Client: The target is a bacterial cupin domain-containing protein, with this sequence: MMSLIDNIKFSFLYIDLYSMGKNWEFPQSIIPYNILRYIVKGEALFYINDETVKVKENQIVYIPKGCNMSCKSISDTFDFFSVRFTTLVSSEVYDILGKILWNS

The starting minibinder is: EIEEFEAVIFIPGFRILSIKIYQYKKDGKYYFIFYIKDEDDDEEIEVTVIADDDGEDYTVTSNKPTIDSEILQIVLVIVQVLIKIKQ

Computed backbone of the complex, before any changes:
């Protein structure tokens, strides 16, 4: 199957590893960036808009910009990679891709 | 060696996607196979991403003729993150 988006490149605004303890909370806020988190160890509850999702080791959660999000660690340790990227990362890639796929 | 990941993707006000991801390396390239299932849709979307070691060049194929651009964006971001974590 032929792909139309060969050679598409991405850049990330920010990636870091976080290590949190029991009962750590990320307070409720409207997320100004897209956030992707990869759980390395432990468990947490994510409250995203009106939904509650439990995440654990080796799971990925994606929280798009504009969501009302909070989360709480429910394990003794909660380690995760957190990646922030704006519509810039998405829109720059999609602008290039859209120019090829949707504007042409 | 094949690694398996699971993702839960939130799309505001609309739906939650369940994604199974298989990753392996072959001939100096990363292979990612995504199995994507919408809660409200019986059909499973399969997306394969083949990336160079540095994560700069990608080939994307699918069992579907078209892929929602939001889903494709999420797939490609996940690929980049997984490549960088494995560095």
């Amino acid at each position: 199957m032929m792909s139309l988006i060969d050679n598409i490149k991405f850049s990330f605004l920010y990636i870091d590893l976080y290590s949190m303890g029991k009962n750590w909370e990320f307070p409720q806020s409207i997320i100004p960036y897209n956030i992707l988190r990869y759980i390395v160890k432990g468990e947490a509850l994510f409250y995203i808009n009106d939904e509650t999702v439990k995440v654990k080791e080796n799971q990925i959660v994606y929280i798009p910009k504009g969501c009302n999000m909070s989360c709480k660690s429910i394990s003794d340790t909660f380690d995760f990679f957190s990646v922030r990227f704006t519509t810039l990362v998405s829109s720059e890639v999609y602008d290039i891709l859209g120019k090829i796929l949707w504007n042409s | 060696e094949i690694e398996e990941f699971e993702a839960v993707i939130f799309i505001p006000g609309f739906r939650i996607l369940s994604i199974k991801i298989y990753q392996y390396k072959k001939d100096g390239k990363y292979y990612f196979i995504f199995y994507i299932k919408d809660e409200d849709d019986d059909e499973e979307i399969e997306v394969t991403v083949i990336a160079d070691d540095d994560g700069e060049d990608y080939t994307v194929t699918s069992n579907k003729p078209t892929i929602d651009s939001e889903i494709l964006q999420i797939v490609l971001v996940i690929v980049q993150v997984l490549i960088k974590i494995k560095q």

Consultant: All the structures and effects discussed here come from a prediction model, so real binding may differ.

Client: What does S62E+I85M do in the first round?

Consultant: The pair is predicted to bind worse and is dropped. The binder's Glu62 reaches target Trp102, where serine had no steady partner. However, Ile85 on the binder's helix lay against target Tyr38 and Phe81, and methionine keeps only Phe81. The binder also moves, taking its Val60 off target Ile5. Either mutation could be responsible.

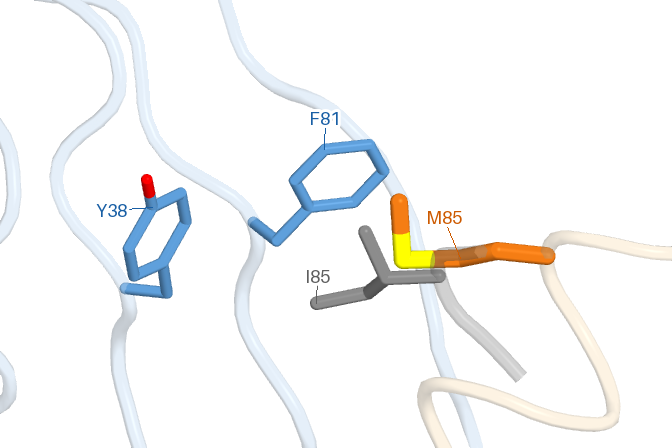
I85M beside target Tyr38 and Phe81, with the old side chain gray, the new one orange and target residues blue. Only one of the repeated predictions is pictured each time, with dashes for its possible hydrogen bonds; the text follows the consensus of the predictions, so the two can differ.

Client: What about E6F+E70W?

Consultant: Computed binding goes down, so we keep the starting design. Glu6, on the binder's first strand, hydrogen-bonds to target Gln59 and pairs its backbone with target Ile60. Phenylalanine only grazes that area, and the lost strand pairing may matter. On the binder's helix, neither Glu70 nor Trp70 finds a lasting contact.

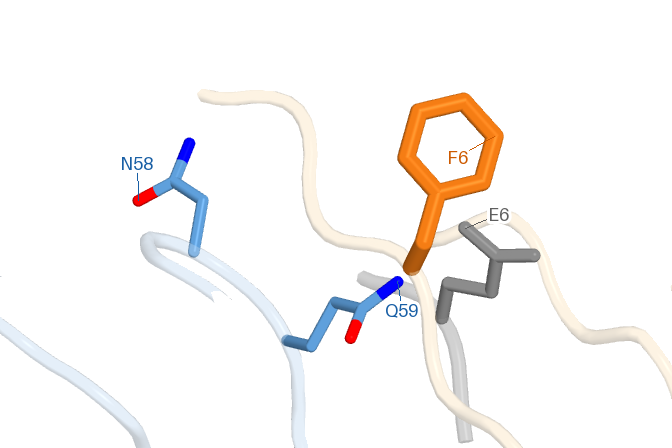
E6F with target Asn58 and Gln59.

Client: And I11M on its own?

Consultant: It is predicted to bind better and becomes the working design. Neither side chain at this first-strand position holds a steady target contact, so the effect looks indirect. The binder settles differently: its Ile16 meets target Glu51 and its Thr61 meets target Asn103, while its helix loses contacts with target Phe10 and Phe12.

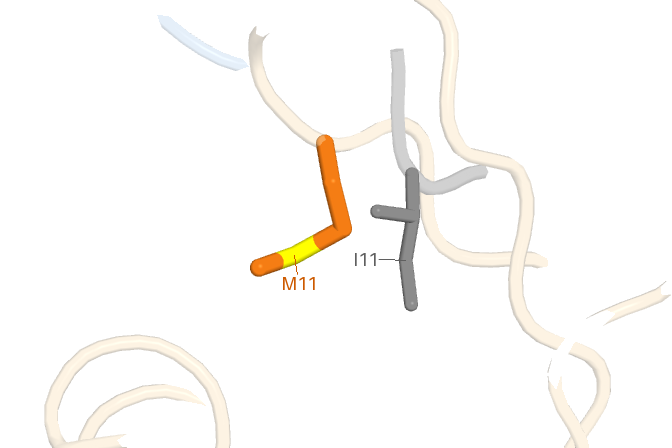
I11M, with no target residue near enough to draw.

Client: How does V8I+I85V fare?

Consultant: Together they are predicted to stabilize the complex, and both join the working design. Binder Ile8 keeps valine's backbone hydrogen bonds to target Ile60 and Tyr62, though it loses touch with Val53. The smaller Val85 still reaches target Tyr38 and Phe81, and binder Ile78 gains target Ile60. The helix may sit more comfortably, but neither mutation can take the credit alone.

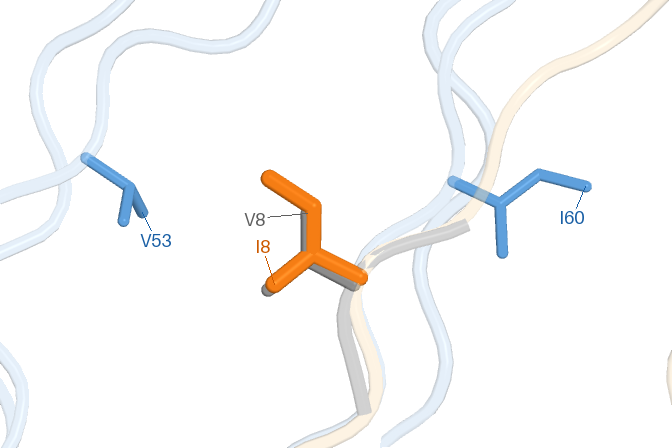
V8I with target Val53 and Ile60.

Client: What happens with E6F+V85M?

Consultant: Computed binding goes down sharply, and both are discarded. Binder Phe6 keeps the backbone bond to target Ile60 but cannot hydrogen-bond to Gln59. Met85 touches the same target aromatics as valine, while the binder changes position. These modest contact changes don't explain so large a drop.

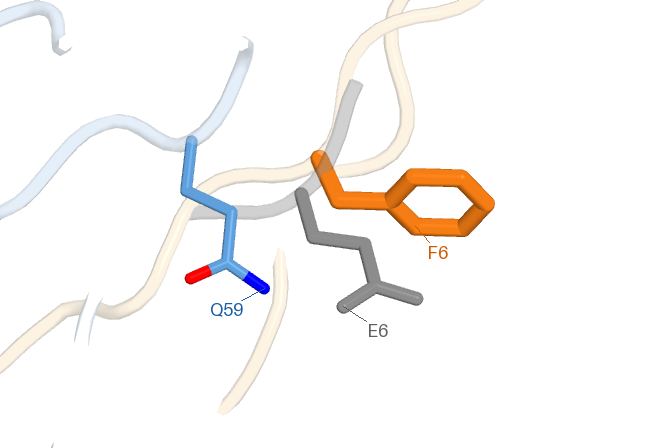
E6F beside target Gln59.

Client: What does N63F do?

Consultant: Predicted binding is essentially unchanged, so Asn63 stays. This binder loop residue only brushes target Ser104, and phenylalanine finds no steady partner. As the binder adjusts, it gains a contact with target Phe12 and loses others with Leu97 and Ile100.

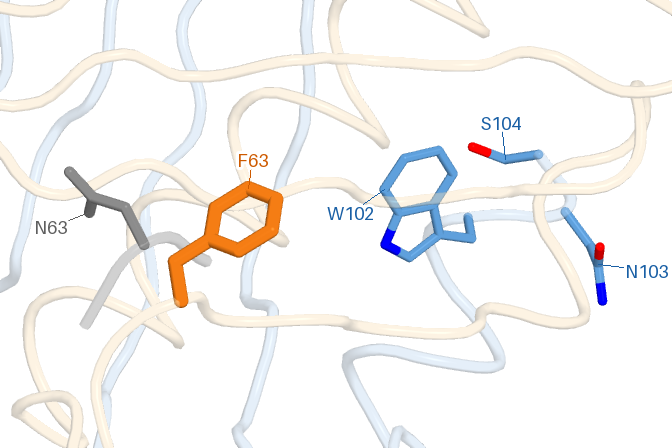
N63F with target Trp102, Asn103 and Ser104.

Client: And F10L in the binder?

Consultant: It is predicted to bind far worse, so we set it aside. Binder Phe10 rests against target Ile48, Glu51, Val53 and Val61, and its backbone bonds to Tyr62. Leucine retains only Ile48, and the binder is displaced. Being hydrophobic seems insufficient here: the patch probably needs the ring's breadth.

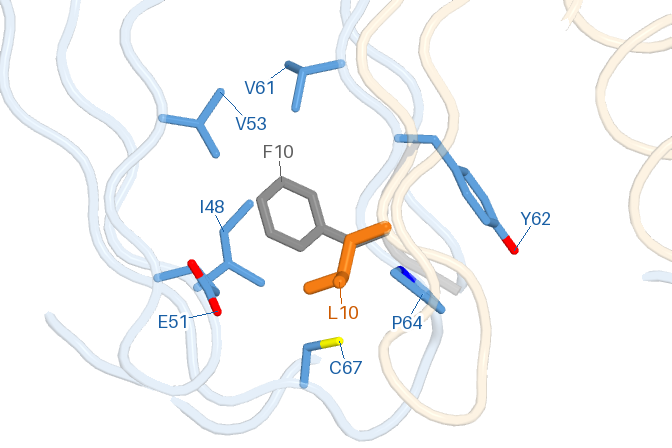
F10L among target residues including Ile48, Glu51, Val53 and Val61.

Client: How about A7S+P65K?

Consultant: This combination is predicted to destabilize the complex and is not kept. Binder Ala7 sits against target Ile60, which the more polar serine hardly touches. In a binder loop, lysine loses proline's faint contact with target Leu101. The first strand gains contacts further along, but binder Glu6 and Ile8 lose their backbone bonds to target Ile60. That loosened pairing may be the cost, whichever mutation causes it.

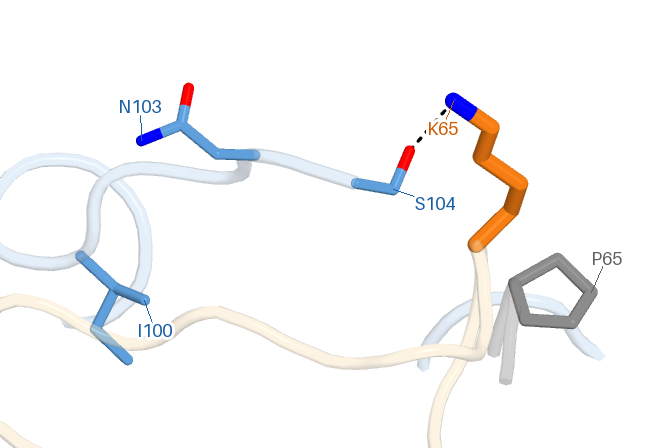
P65K with target Ile100, Asn103 and Ser104.

Client: What does V77L bring?

Consultant: Computed binding holds about level, and valine remains. Both side chains reach from the binder's helix to target Phe10, Leu36 and Phe85. This hydrophobic patch apparently accepts a larger residue without rewarding it.

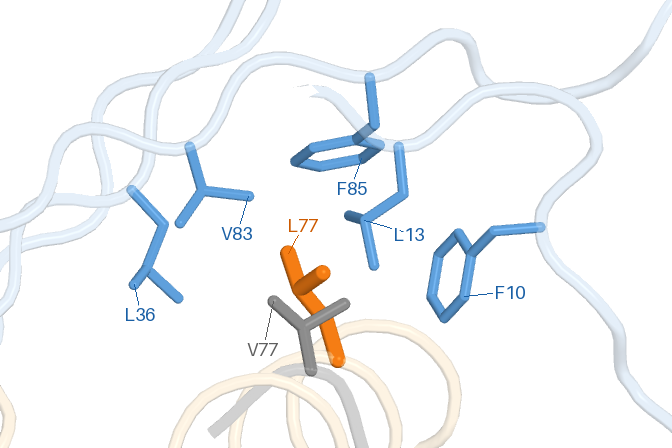
V77L among target residues including Phe10, Leu36 and Phe85.

Client: And E6R?

Consultant: Predicted binding hardly moves, so Glu6 stays. Arginine reverses the charge and loses the hydrogen bond to target Gln59, yet keeps the backbone bond to target Ile60. That suggests the Gln59 bond is dispensable, and that losing it does not by itself explain the rounds containing E6F.

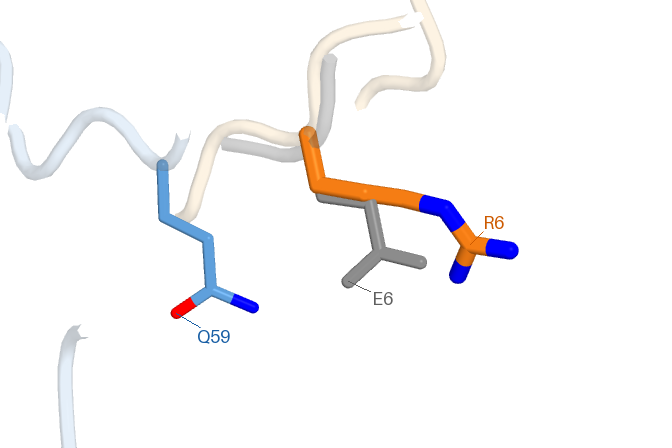
E6R beside target Gln59.

Client: What comes of N63S+I67L?

Consultant: The complex is predicted to be about as stable as before, and neither is adopted. The original binder loop residues only skim target Ser104 and Ile100, and their replacements make no steady contact, so there seems little to lose.

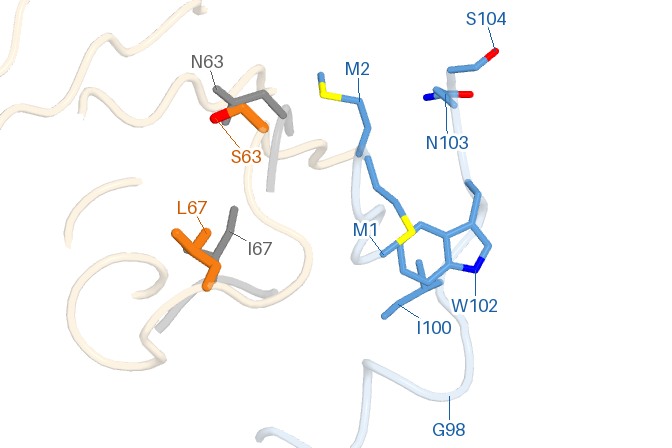
N63S and I67L near target residues including Ile100 and Ser104.

Client: How does F10V+V85T turn out?

Consultant: It is predicted to bind worse, leaving the working design as it is. Binder Val10, like leucine, keeps only target Ile48 and loses the backbone bond to Tyr62. Thr85 preserves the contacts with target Tyr38 and Phe81. The missing ring is the likelier cause, though the mutations come together. The binder's helix gains contacts with target Thr86 and Leu36, which might soften the loss.

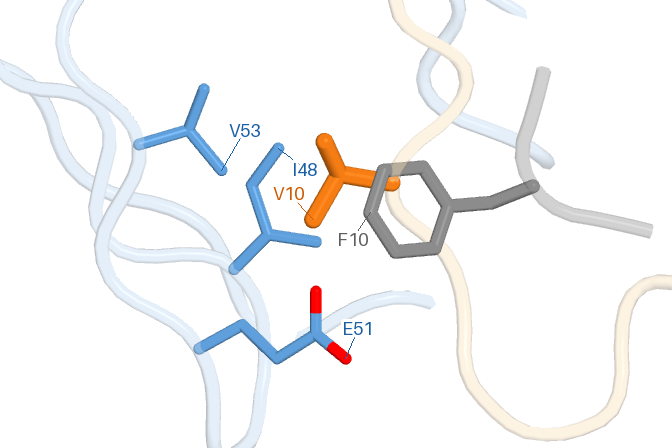
F10V with target Ile48, Glu51 and Val53, the old binder overlaid on the new pose.

Client: What about I9L?

Consultant: Computed binding goes up, and Leu9 enters the working design. Both isomers lie against target Tyr62, but the binder repositions. Its Met11 now also meets Tyr62, its Asp57 forms a salt bridge with target Lys9, and its Tyr58 pairs backbones with target Ile8. The benefit plausibly comes from this better fit along the target's N-terminal segment.

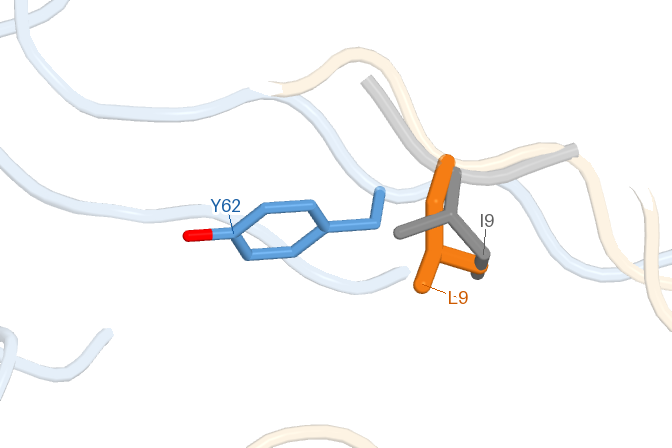
I9L beside target Tyr62.

Client: And P12E+E70R?

Consultant: They are predicted to destabilize the complex greatly and are rejected. Binder Pro12 lightly touches target Pro64, and binder Glu70 now rests against target Thr87. Neither replacement holds a contact. The binder moves, losing the salt bridge to target Lys9 and the pairing with target Ile8, so much of the damage may lie away from the mutated sites.

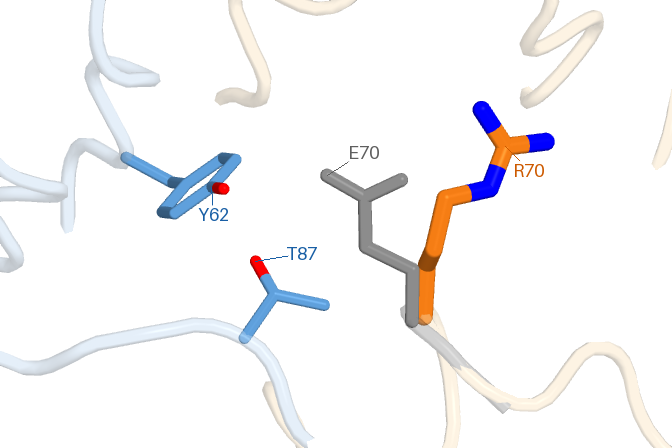
E70R with target Tyr62 and Thr87.

Client: What does I67K do?

Consultant: The mutant is predicted to bind worse, so isoleucine stays. Neither residue in this binder loop steadily touches the target, yet the links to target Lys9 and Ile8 disappear again. Since leucine was tolerated alongside N63S, a hydrophobic residue here may help hold the binder's shape.

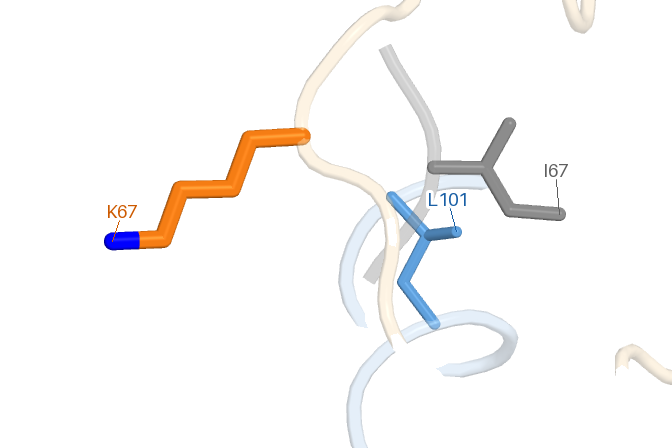
I67K near target Leu101, the old binder overlaid on the new pose.

Client: How does the binder take F10R?

Consultant: Computed binding goes down steeply, and the mutation is left out. Arginine only grazes target Glu51, Val53, Tyr62 and Pro64, forming no salt bridge with the glutamate. A flexible, charged chain seems a poor substitute for the ring on this largely hydrophobic surface.

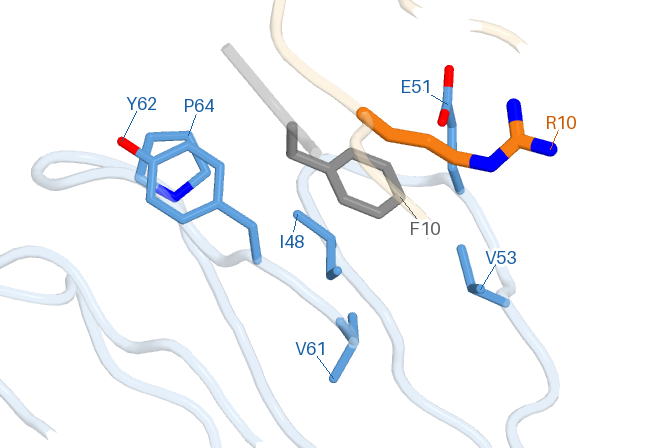
F10R among target residues including Glu51, Val53, Tyr62 and Pro64.

Client: And F10Q?

Consultant: It is predicted to bind much worse, so binder Phe10 remains. Glutamine makes only glancing contact with target Ile48 and Tyr62. Like every replacement tried here, it loses both the broad side-chain contact and the backbone bond to Tyr62, suggesting that the ring helps seat the strand.

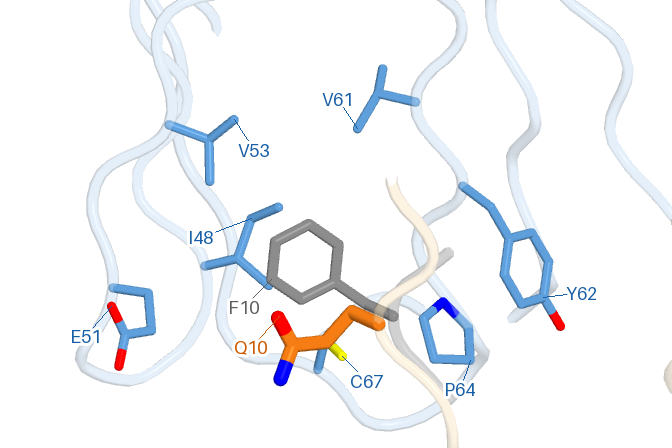
F10Q among target residues including Ile48 and Tyr62.

Client: What happens with Y58F+I74T?

Consultant: The pair is predicted to destabilize the complex and is not carried forward. Binder Tyr58 pairs with target Ile8 and lies against target Phe10, whereas phenylalanine scarcely reaches Ile8. Neighbouring binder Val60 and Ser62 lose their backbone bonds to target Ile5 and Ser3. Thr74 still touches target Tyr62, as isoleucine did. The weakened strand pairing probably matters, but either mutation could trigger it.

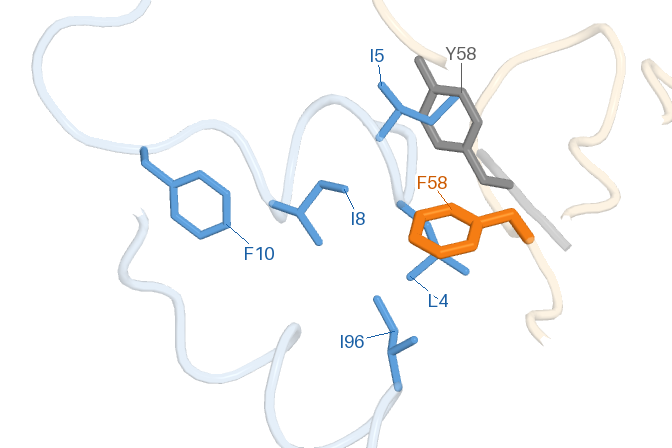
Y58F among target residues including Ile5, Ile8 and Phe10.

Client: Which design comes out best overall?

Consultant: The one carrying V8I+I9L+I11M+I85V. It is predicted to bind far better than the start, with a confidently modelled interface. Its sequence is: EIEEFEAILFMPGFRILSIKIYQYKKDGKYYFIFYIKDEDDDEEIEVTVIADDDGEDYTVTSNKPTIDSEILQIVLVIVQVLIKVKQ

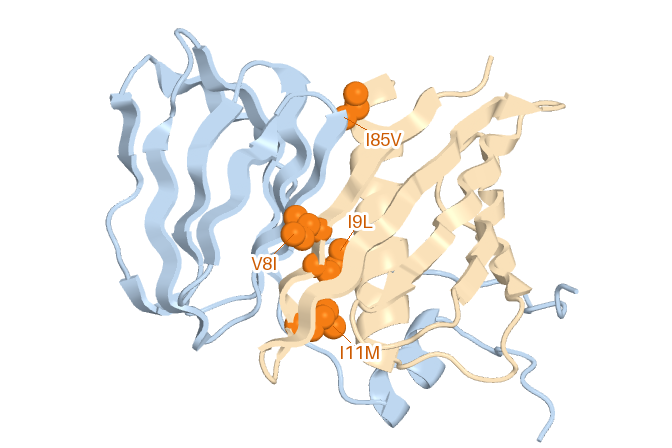
The final complex, with the target pale blue, the binder pale orange and side chains that differ from the start as orange spheres.

Client: So what does this target want from a binder?

Consultant: The predictions favor backbone pairing in two places. Binder residues 6, 8 and 10 run along target Ile60 to Tyr62, while binder Tyr58, Val60 and Ser62 follow the target's N-terminal segment, with binder Asp57 meeting target Lys9. On the first strand, they favor phenylalanine at 10 above all, with leucine at 9 and methionine at 11 against target Tyr62.

On the binder's helix, the modelled interface uses aliphatic side chains: valine or leucine at 77 for target Phe10, Leu36 and Phe85, and a compact residue such as valine at 85 for target Tyr38 and Phe81. Binder position 63 appears tolerant, and position 6 accepts either charge.

The predictions argue against smaller or polar residues at binder position 10, lysine at 67, and changes that loosen either strand pairing. Phenylalanine at 6 and methionine at 85 are also suspect, though each appears only in combinations.